# Nanobody substitutions against a DUF3617 family protein

The target is a DUF3617 family protein from Sphingomonadales.

Target sequence: MTHWIALPIALLALLAVPGHTQNPQPGAMPALATVEPGQWFLKSRTSASGNRSVCVQDVRALLQVVHGTAACNRFVIANSARETTVHYTCPGSGHGRTTIKVETARLIQIESQGIVKQEPFAVEFEARRTGECKVAARAALR

Starting nanobody, numbered sequentially: EVQLVESGGGVVQPGGSLRLSCVASRIIVRLSAMAWYRQTPGNQRDWLATIYRNGDLYYADSVKGRFTVSRDNAKNTVYLQMNSLRPEDTALYYCRDILSDYWGQGTLVTVSS

Co-folded model of the target and the binder:
């Protein structure tokens, strides 16, 4: 399966204006490459009040939903065709560990745990793509 | 509905040790994220320690090195081992299931000479 190694060039273009990497390991996340951007409904498996709808332009934003748009550094812990686990750190705002399991291009499972603002968090979402993003949400997830 | 029952609180001298227990019903401790908090009068609850489903252990800086969270999956129980206790550790101690946001009733710990 050599095409995954070559495929993630588009992901690097989203992170940096200049340059690219010819070596996508270990930062490559082939499972997320199959996920469609758009409007997503995140249904909490543990609390109805935790449900949310988000506009996803860059699917990697789903790795840090609890930290939102905070500037965080990511380290890929485990990676496969349908699943990725990432540890991320957000200076001054905590850290998290997120596993995304991709069931289809429009259906994923998200489990995330960590610390936000000195409080523990744990969330479990079933996320489904519901359509195209609305204009008002385009700047929320880049 | 979920029930969490804390026990093991009591009166202890400075430098002493206590082990708190949190027995859960209607959830499986091994499959959840379980945390300990404490509260002094007039203050918000302070997070102390968490054990996640995958076994990861997280501690607040104020208790790191003195407190240890663990679980016994066969007894559906979470523990807080508290060592080198200080008078400022006097508080009502709560167990919480983070995933469902259920809380226990609390168990009182008093550290005094």
């Amino acid at each position: 399966m050599t095409h995954w190694i070559a495929l993630p060039i588009a992901l690097l273009a989203l992170l940096a204006v200049p340059g690219h990497t010819q070596n996508p390991q270990p930062g490559a996340m082939p499972a997320l490459a199959t996920v469609e951007p758009g409007q997503w409904f995140l249904k909490s498996r543990t609390s109805a009040s935790g449900n949310r709808s988000v506009c996803v332009q860059d699917v990697r934003a789903l790795l840090q939903v609890v930290h939102g748009t905070a500037a965080c550094n990511r380290f890929v812990i485990a990676n496969s065709a349908r699943e990725t686990t990432v540890h991320y750190t957000c200076p001054g705002s905590g850290h998290g560990r997120t596993t995304i399991k991709v069931e289809t291009a429009r259906l994923i499972q998200i489990e995330s745990q960590g610390i936000v603002k000195q409080e523990p968090f744990a969330v479990e979402f079933e996320a489904r793509r519901t359509g195209e993003c609305k204009v008002a949400a385009r700047a929320a997830l880049r | 509905e979920v029930q969490l029952v804390e026990s093991g609180g009591g009166v202890v001298q400075p430098g002493g040790s206590l082990r708190l227990s949190c027995v859960a019903s209607r959830i499986i401790v091994r499959l959840s994220a379980m945390a300990w908090y404490r509260q002094t009068p007039g203050n918000q609850r302070d997070w102390l320690a968490t054990i996640y489903r995958n076994g990861d252990l997280y501690y607040a800086d104020s208790v790191k090195g003195r407190f240890t969270v663990s679980r016994d999956n066969a007894k559906n129980t979470v523990y807080l081992q508290m060592n080198s206790l200080r008078p400022e550790d006097t508080a009502l101690y709560y167990c919480r299931d983070i995933l469902s946001d259920y809380w226990g009733q609390g168990t009182l710990v008093t550290v005094s000479s």

All structures and binding changes described here are computed predictions, unconfirmed by measurement.

## S100Y

What does S100Y do in the binder's CDR3? It is predicted to be beneficial and becomes the current lead. Serine only grazes target T46, whereas tyrosine packs against it, so the added surface probably explains the gain.

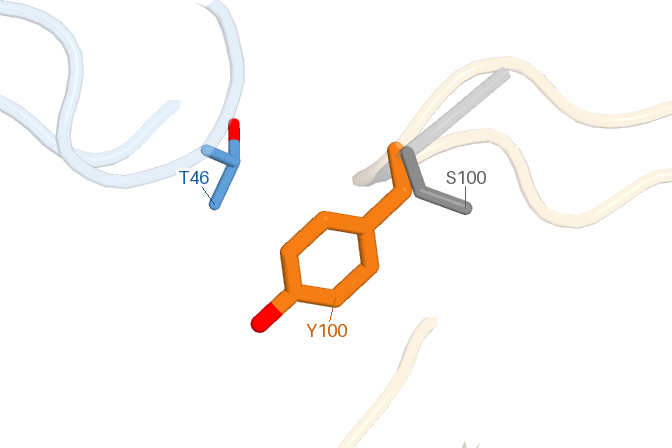
S100Y beside target T46, with the old side chain gray, the new one orange and target residues blue. Throughout, dashed lines are the polar contacts of just the one model drawn; the text counts only contacts that most of the models share.

## R53Y and I98T

How does R53Y in CDR2 fare with I98T in CDR3? The predicted loss is large. The variant has no reliable pose, but it gives up arginine's salt bridge to target E124 and puts a polar group where isoleucine lay against target P120, F121 and A122. Either could matter.

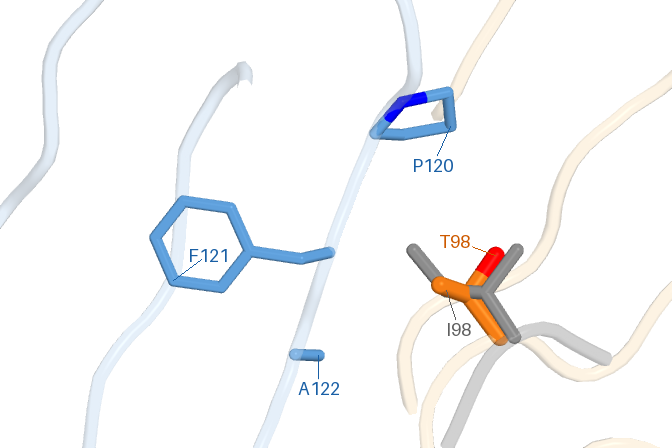
I98T with target P120, F121 and A122.

## S32L and Y52F

What follows from S32L in CDR1 and Y52F in CDR2? The modelled interaction gets stronger, and both are carried forward. Neither residue at 32 keeps a steady hold on the target. At 52, phenylalanine gives up tyrosine's hydrogen bonds to the backbone of target G114 and F121, and packs against Q113, G114 and A122. Those bonds appear dispensable, though the credit cannot be divided.

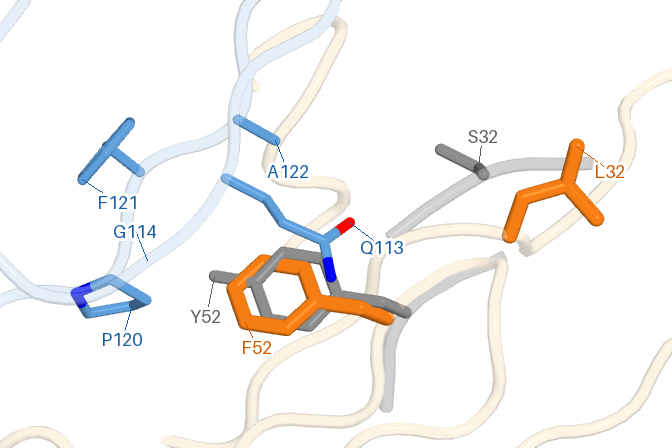
Y52F and S32L, with target Q113, G114 and P120–A122.

## R53K and Y58D

How do R53K and Y58D together affect CDR2? They bring a predicted gain and join the current lead. Arginine formed a salt bridge with target E124; lysine pairs with both E111 and E124. Aspartate replaces tyrosine's packing on target H95 with a hydrogen bond and still rests against I115. Both plausibly improve the polar match.

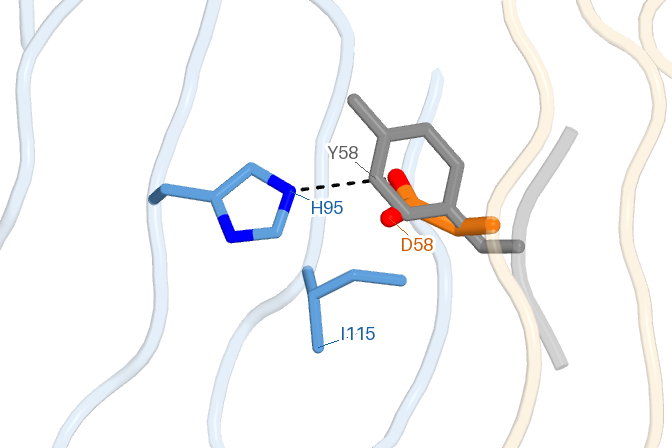
Y58D with target H95 and I115.

## F52D and Y100S

What happens with F52D and Y100S? The pair is predicted to be strongly deleterious. Serine gives up tyrosine's packing on target T46, undoing the earlier gain, and aspartate keeps target Q113 but loses G114. Binder L99 picks up target V123, but binder T50 leaves target P120 and binder N54 loses its hydrogen bond to Q113, suggesting a wider CDR2 disturbance.

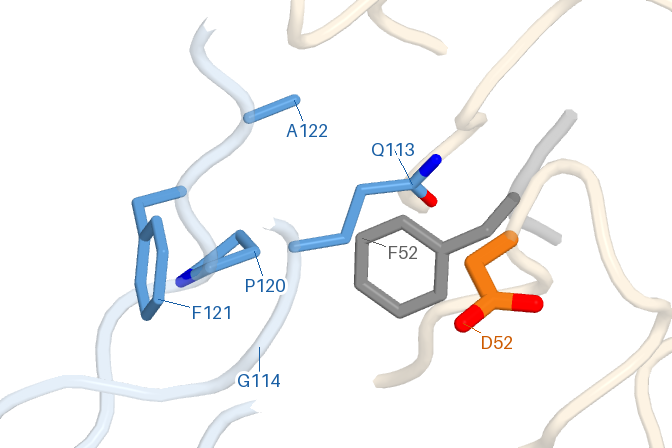
F52D with target Q113, G114 and P120–A122.

## T50W and I98Q

What is the effect of T50W in CDR2 with I98Q? The modelled interaction gets much weaker. Both original residues pack against target P120, and the variant cannot be placed with confidence. Tryptophan may crowd the proline, while polar glutamine may suit the nonpolar P120–A122 patch poorly.

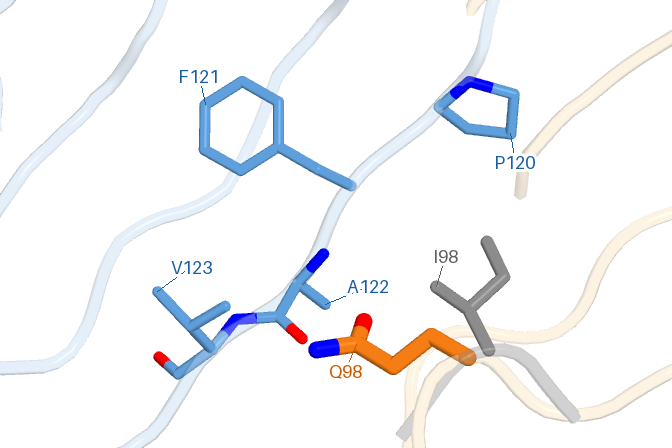
I98Q overlaid on the current lead's pose, with target P120–V123.

## F52D and L99A

And if F52D accompanies L99A in CDR3? A large loss is predicted. Aspartate hydrogen-bonds to target Q113 but leaves G114. Alanine keeps leucine's backbone hydrogen bond to target T46 and its packing on T46 and A122, but misses E124. Binder K53 loses its E124 salt bridge, and binder T50 and N54 again lose their contacts, which casts suspicion on the recurring F52D.

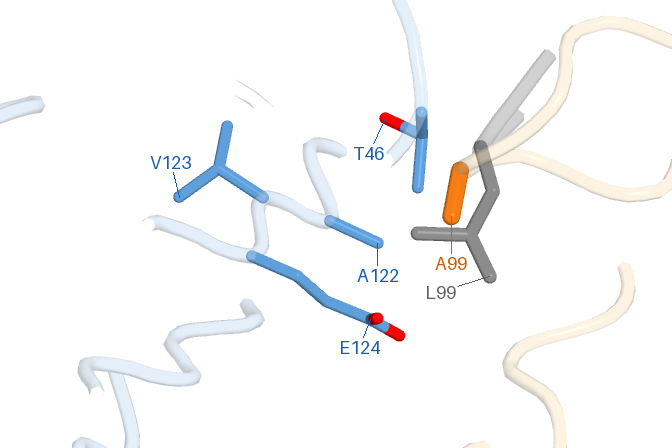
L99A with target T46 and A122–E124.

## F52W and R96W

What do two tryptophans, F52W and R96W, do? They are predicted to be very harmful. At 52, the larger ring adds target P120 and F121 to its contacts, yet binder T50 and N54 lose theirs, perhaps displaced by its bulk. CDR3 position 96 merely brushes target E119 before and P120 after, so its contacts explain little.

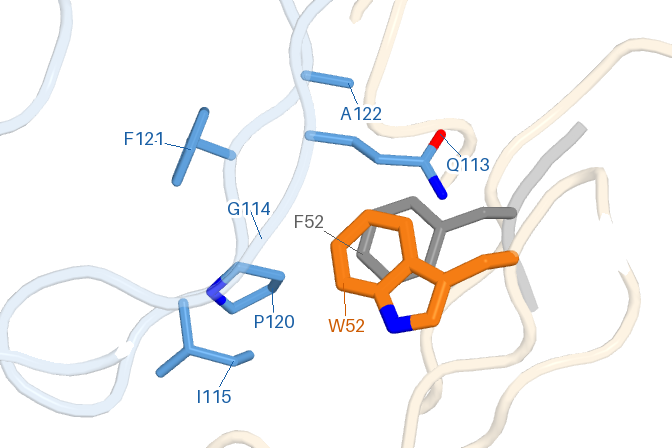
F52W with target Q113–I115 and P120–A122.

## D56N and L99Q

How does D56N in CDR2 combine with L99Q? The variant is predicted to be roughly neutral, and the current lead stays. Asparagine gives up aspartate's salt bridge to target R97 and hydrogen bond to Q113. Glutamine keeps the backbone bond to target T46 and hydrogen-bonds to E124, where leucine only packed. These changes may offset each other, or both may matter little.

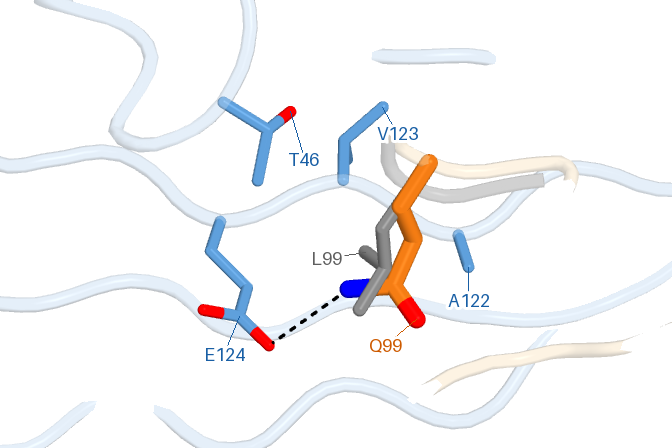
L99Q with target T46 and A122–E124.

## D56K and L99D

What about the charge changes D56K and L99D? The predicted loss is severe. No dependable pose emerges, but in the current lead's arrangement lysine would face target R97 and aspartate would sit near target E124. Repulsion between like charges is plausible at either site.

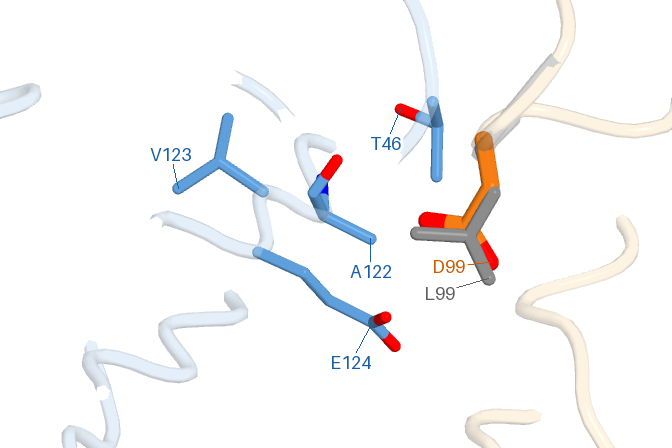
L99D overlaid on the current lead's pose, with target T46 and A122–E124.

## F52T and I98L

Where do F52T and I98L take the design? The modelled interaction gets weaker. Threonine keeps target Q113 but not G114, and leucine keeps target P120 but not F121 or A122. Binder framework residue Y37 loses its hydrogen bond to target E119, and the binder's T50 and N54 contacts go too. Leucine is isoleucine's isomer, so the shape of the side chain may count at 98.

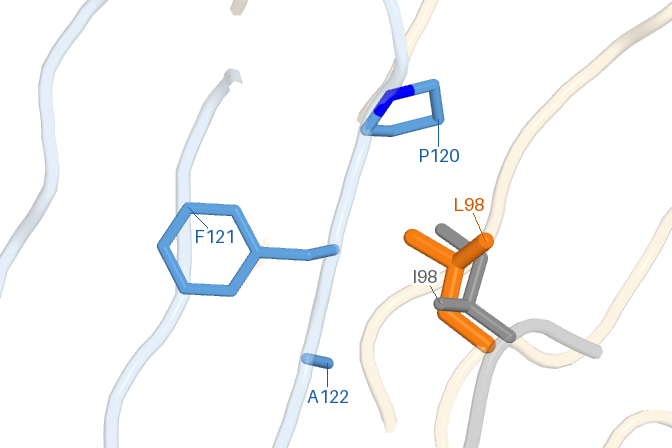
I98L with target P120, F121 and A122.

## I98W and L99F

How do the neighbouring aromatics I98W and L99F behave? They are predicted to be highly deleterious. The original aliphatic pair covers target T46, P120–A122 and E124, while the variant finds no convincing placement. Two rings may be too bulky here.

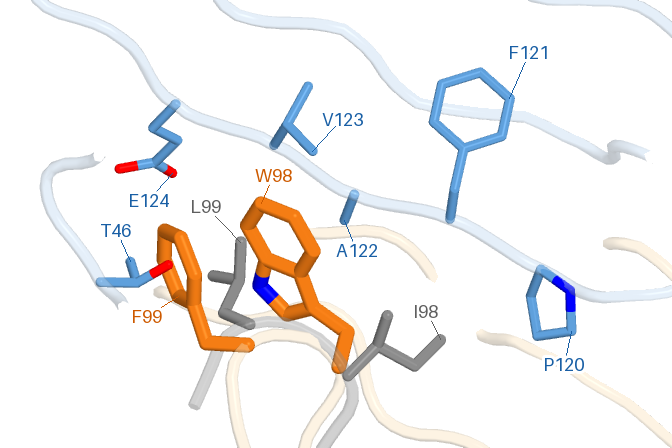
I98W and L99F overlaid on the current lead's pose, with target T46 and P120–E124.

## N54Q and I98F

What comes of N54Q in CDR2 with I98F? The result is a large predicted loss. Glutamine shifts the hydrogen bond at 54 from target Q113 to R97. Phenylalanine keeps isoleucine's packing partners, but binder L99 leaves target A122 and E124, and its backbone bond moves from T46 to S47. The ring may be pushing CDR3 aside.

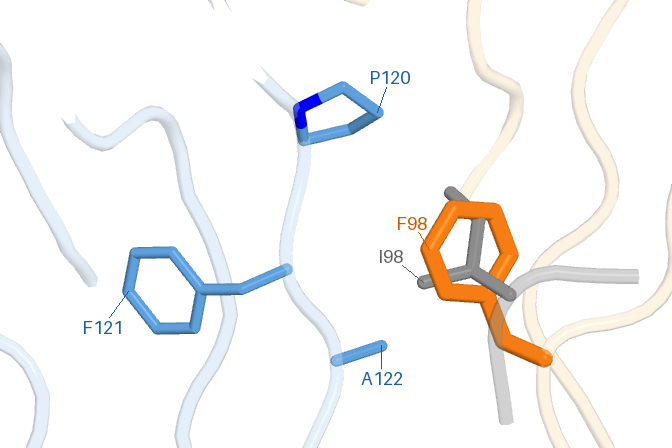
I98F with target P120, F121 and A122.

## Y100P

What does Y100P do alone? It is predicted to be harmful. Tyrosine's packing on target T46 disappears, as do binder L99's backbone bond to T46 and binder I98's contact with target A122. Proline's constrained backbone probably reshapes the loop.

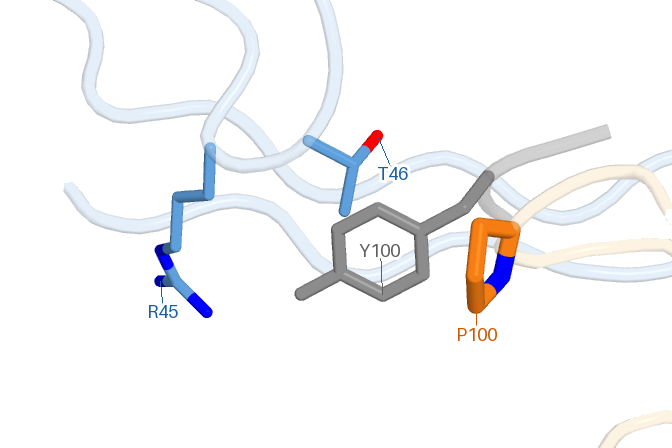
Y100P with target R45 and T46.

## I98V and L99S

What happens when CDR3 side chains shrink through I98V and L99S? The pair is predicted to be helpful and becomes the current lead. Valine retains target P120 and F121 but loses A122. Serine sheds leucine's packing and keeps only the backbone bond to target T46. The contacts do not explain this gain, though smaller residues might let the loop settle more easily.

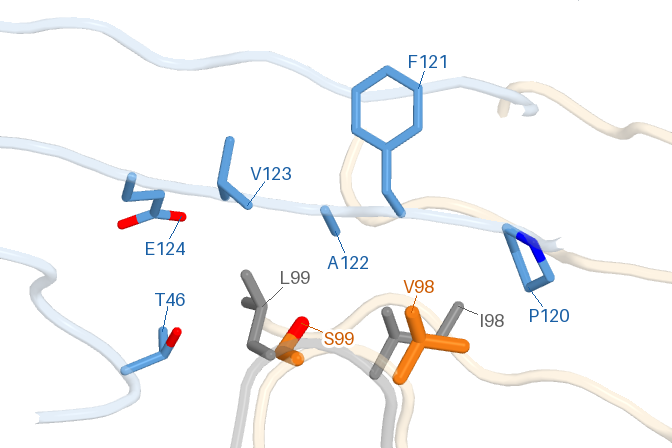
I98V and L99S with target T46 and P120–E124.

## The resulting design

The best design overall carries S32L, Y52F, R53K, Y58D, I98V, L99S and S100Y. It is predicted to bind far more strongly than the starting nanobody, with a confidently modelled interface.

Final sequence: EVQLVESGGGVVQPGGSLRLSCVASRIIVRLLAMAWYRQTPGNQRDWLATIFKNGDLDYADSVKGRFTVSRDNAKNTVYLQMNSLRPEDTALYYCRDVSYDYWGQGTLVTVSS

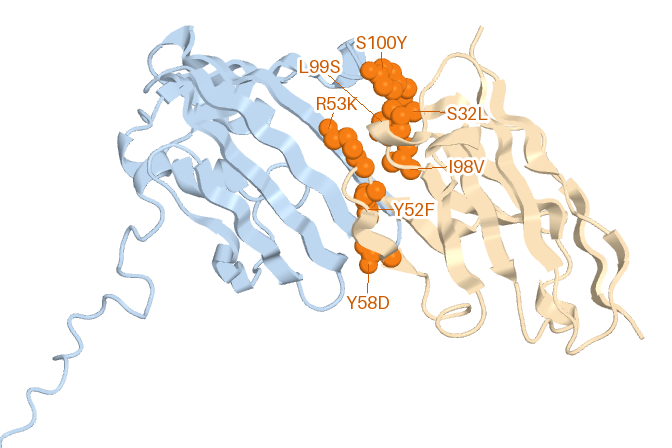
The final complex, with the target pale blue, the binder pale orange and side chains that differ from the start as orange spheres.

## What the predictions favor

Only position 100 was varied alone, so most preferences are inferred from pairs.

Around target I115, P120 and F121, the predictions favor closely fitting packing from binder W47, T50 and a compact, nonpolar, beta-branched residue at 98, valine or isoleucine. Phenylalanine suits 52, against target Q113 and G114.

The polar contacts favor lysine at binder 53 for target E111 and E124, aspartate at 58 for H95, N54 and D56 for Q113, and Y37 for E119. At target T46, they favor tyrosine packing from binder 100 and a backbone hydrogen bond from 99, where serine is enough.

The substitutions to avoid are those seen in predicted losses: aspartate, threonine or tryptophan at 52; polar residues, aromatics or leucine at 98; tryptophan at 50; proline at 100; and charges at 56 or 99 that match the nearby target charge.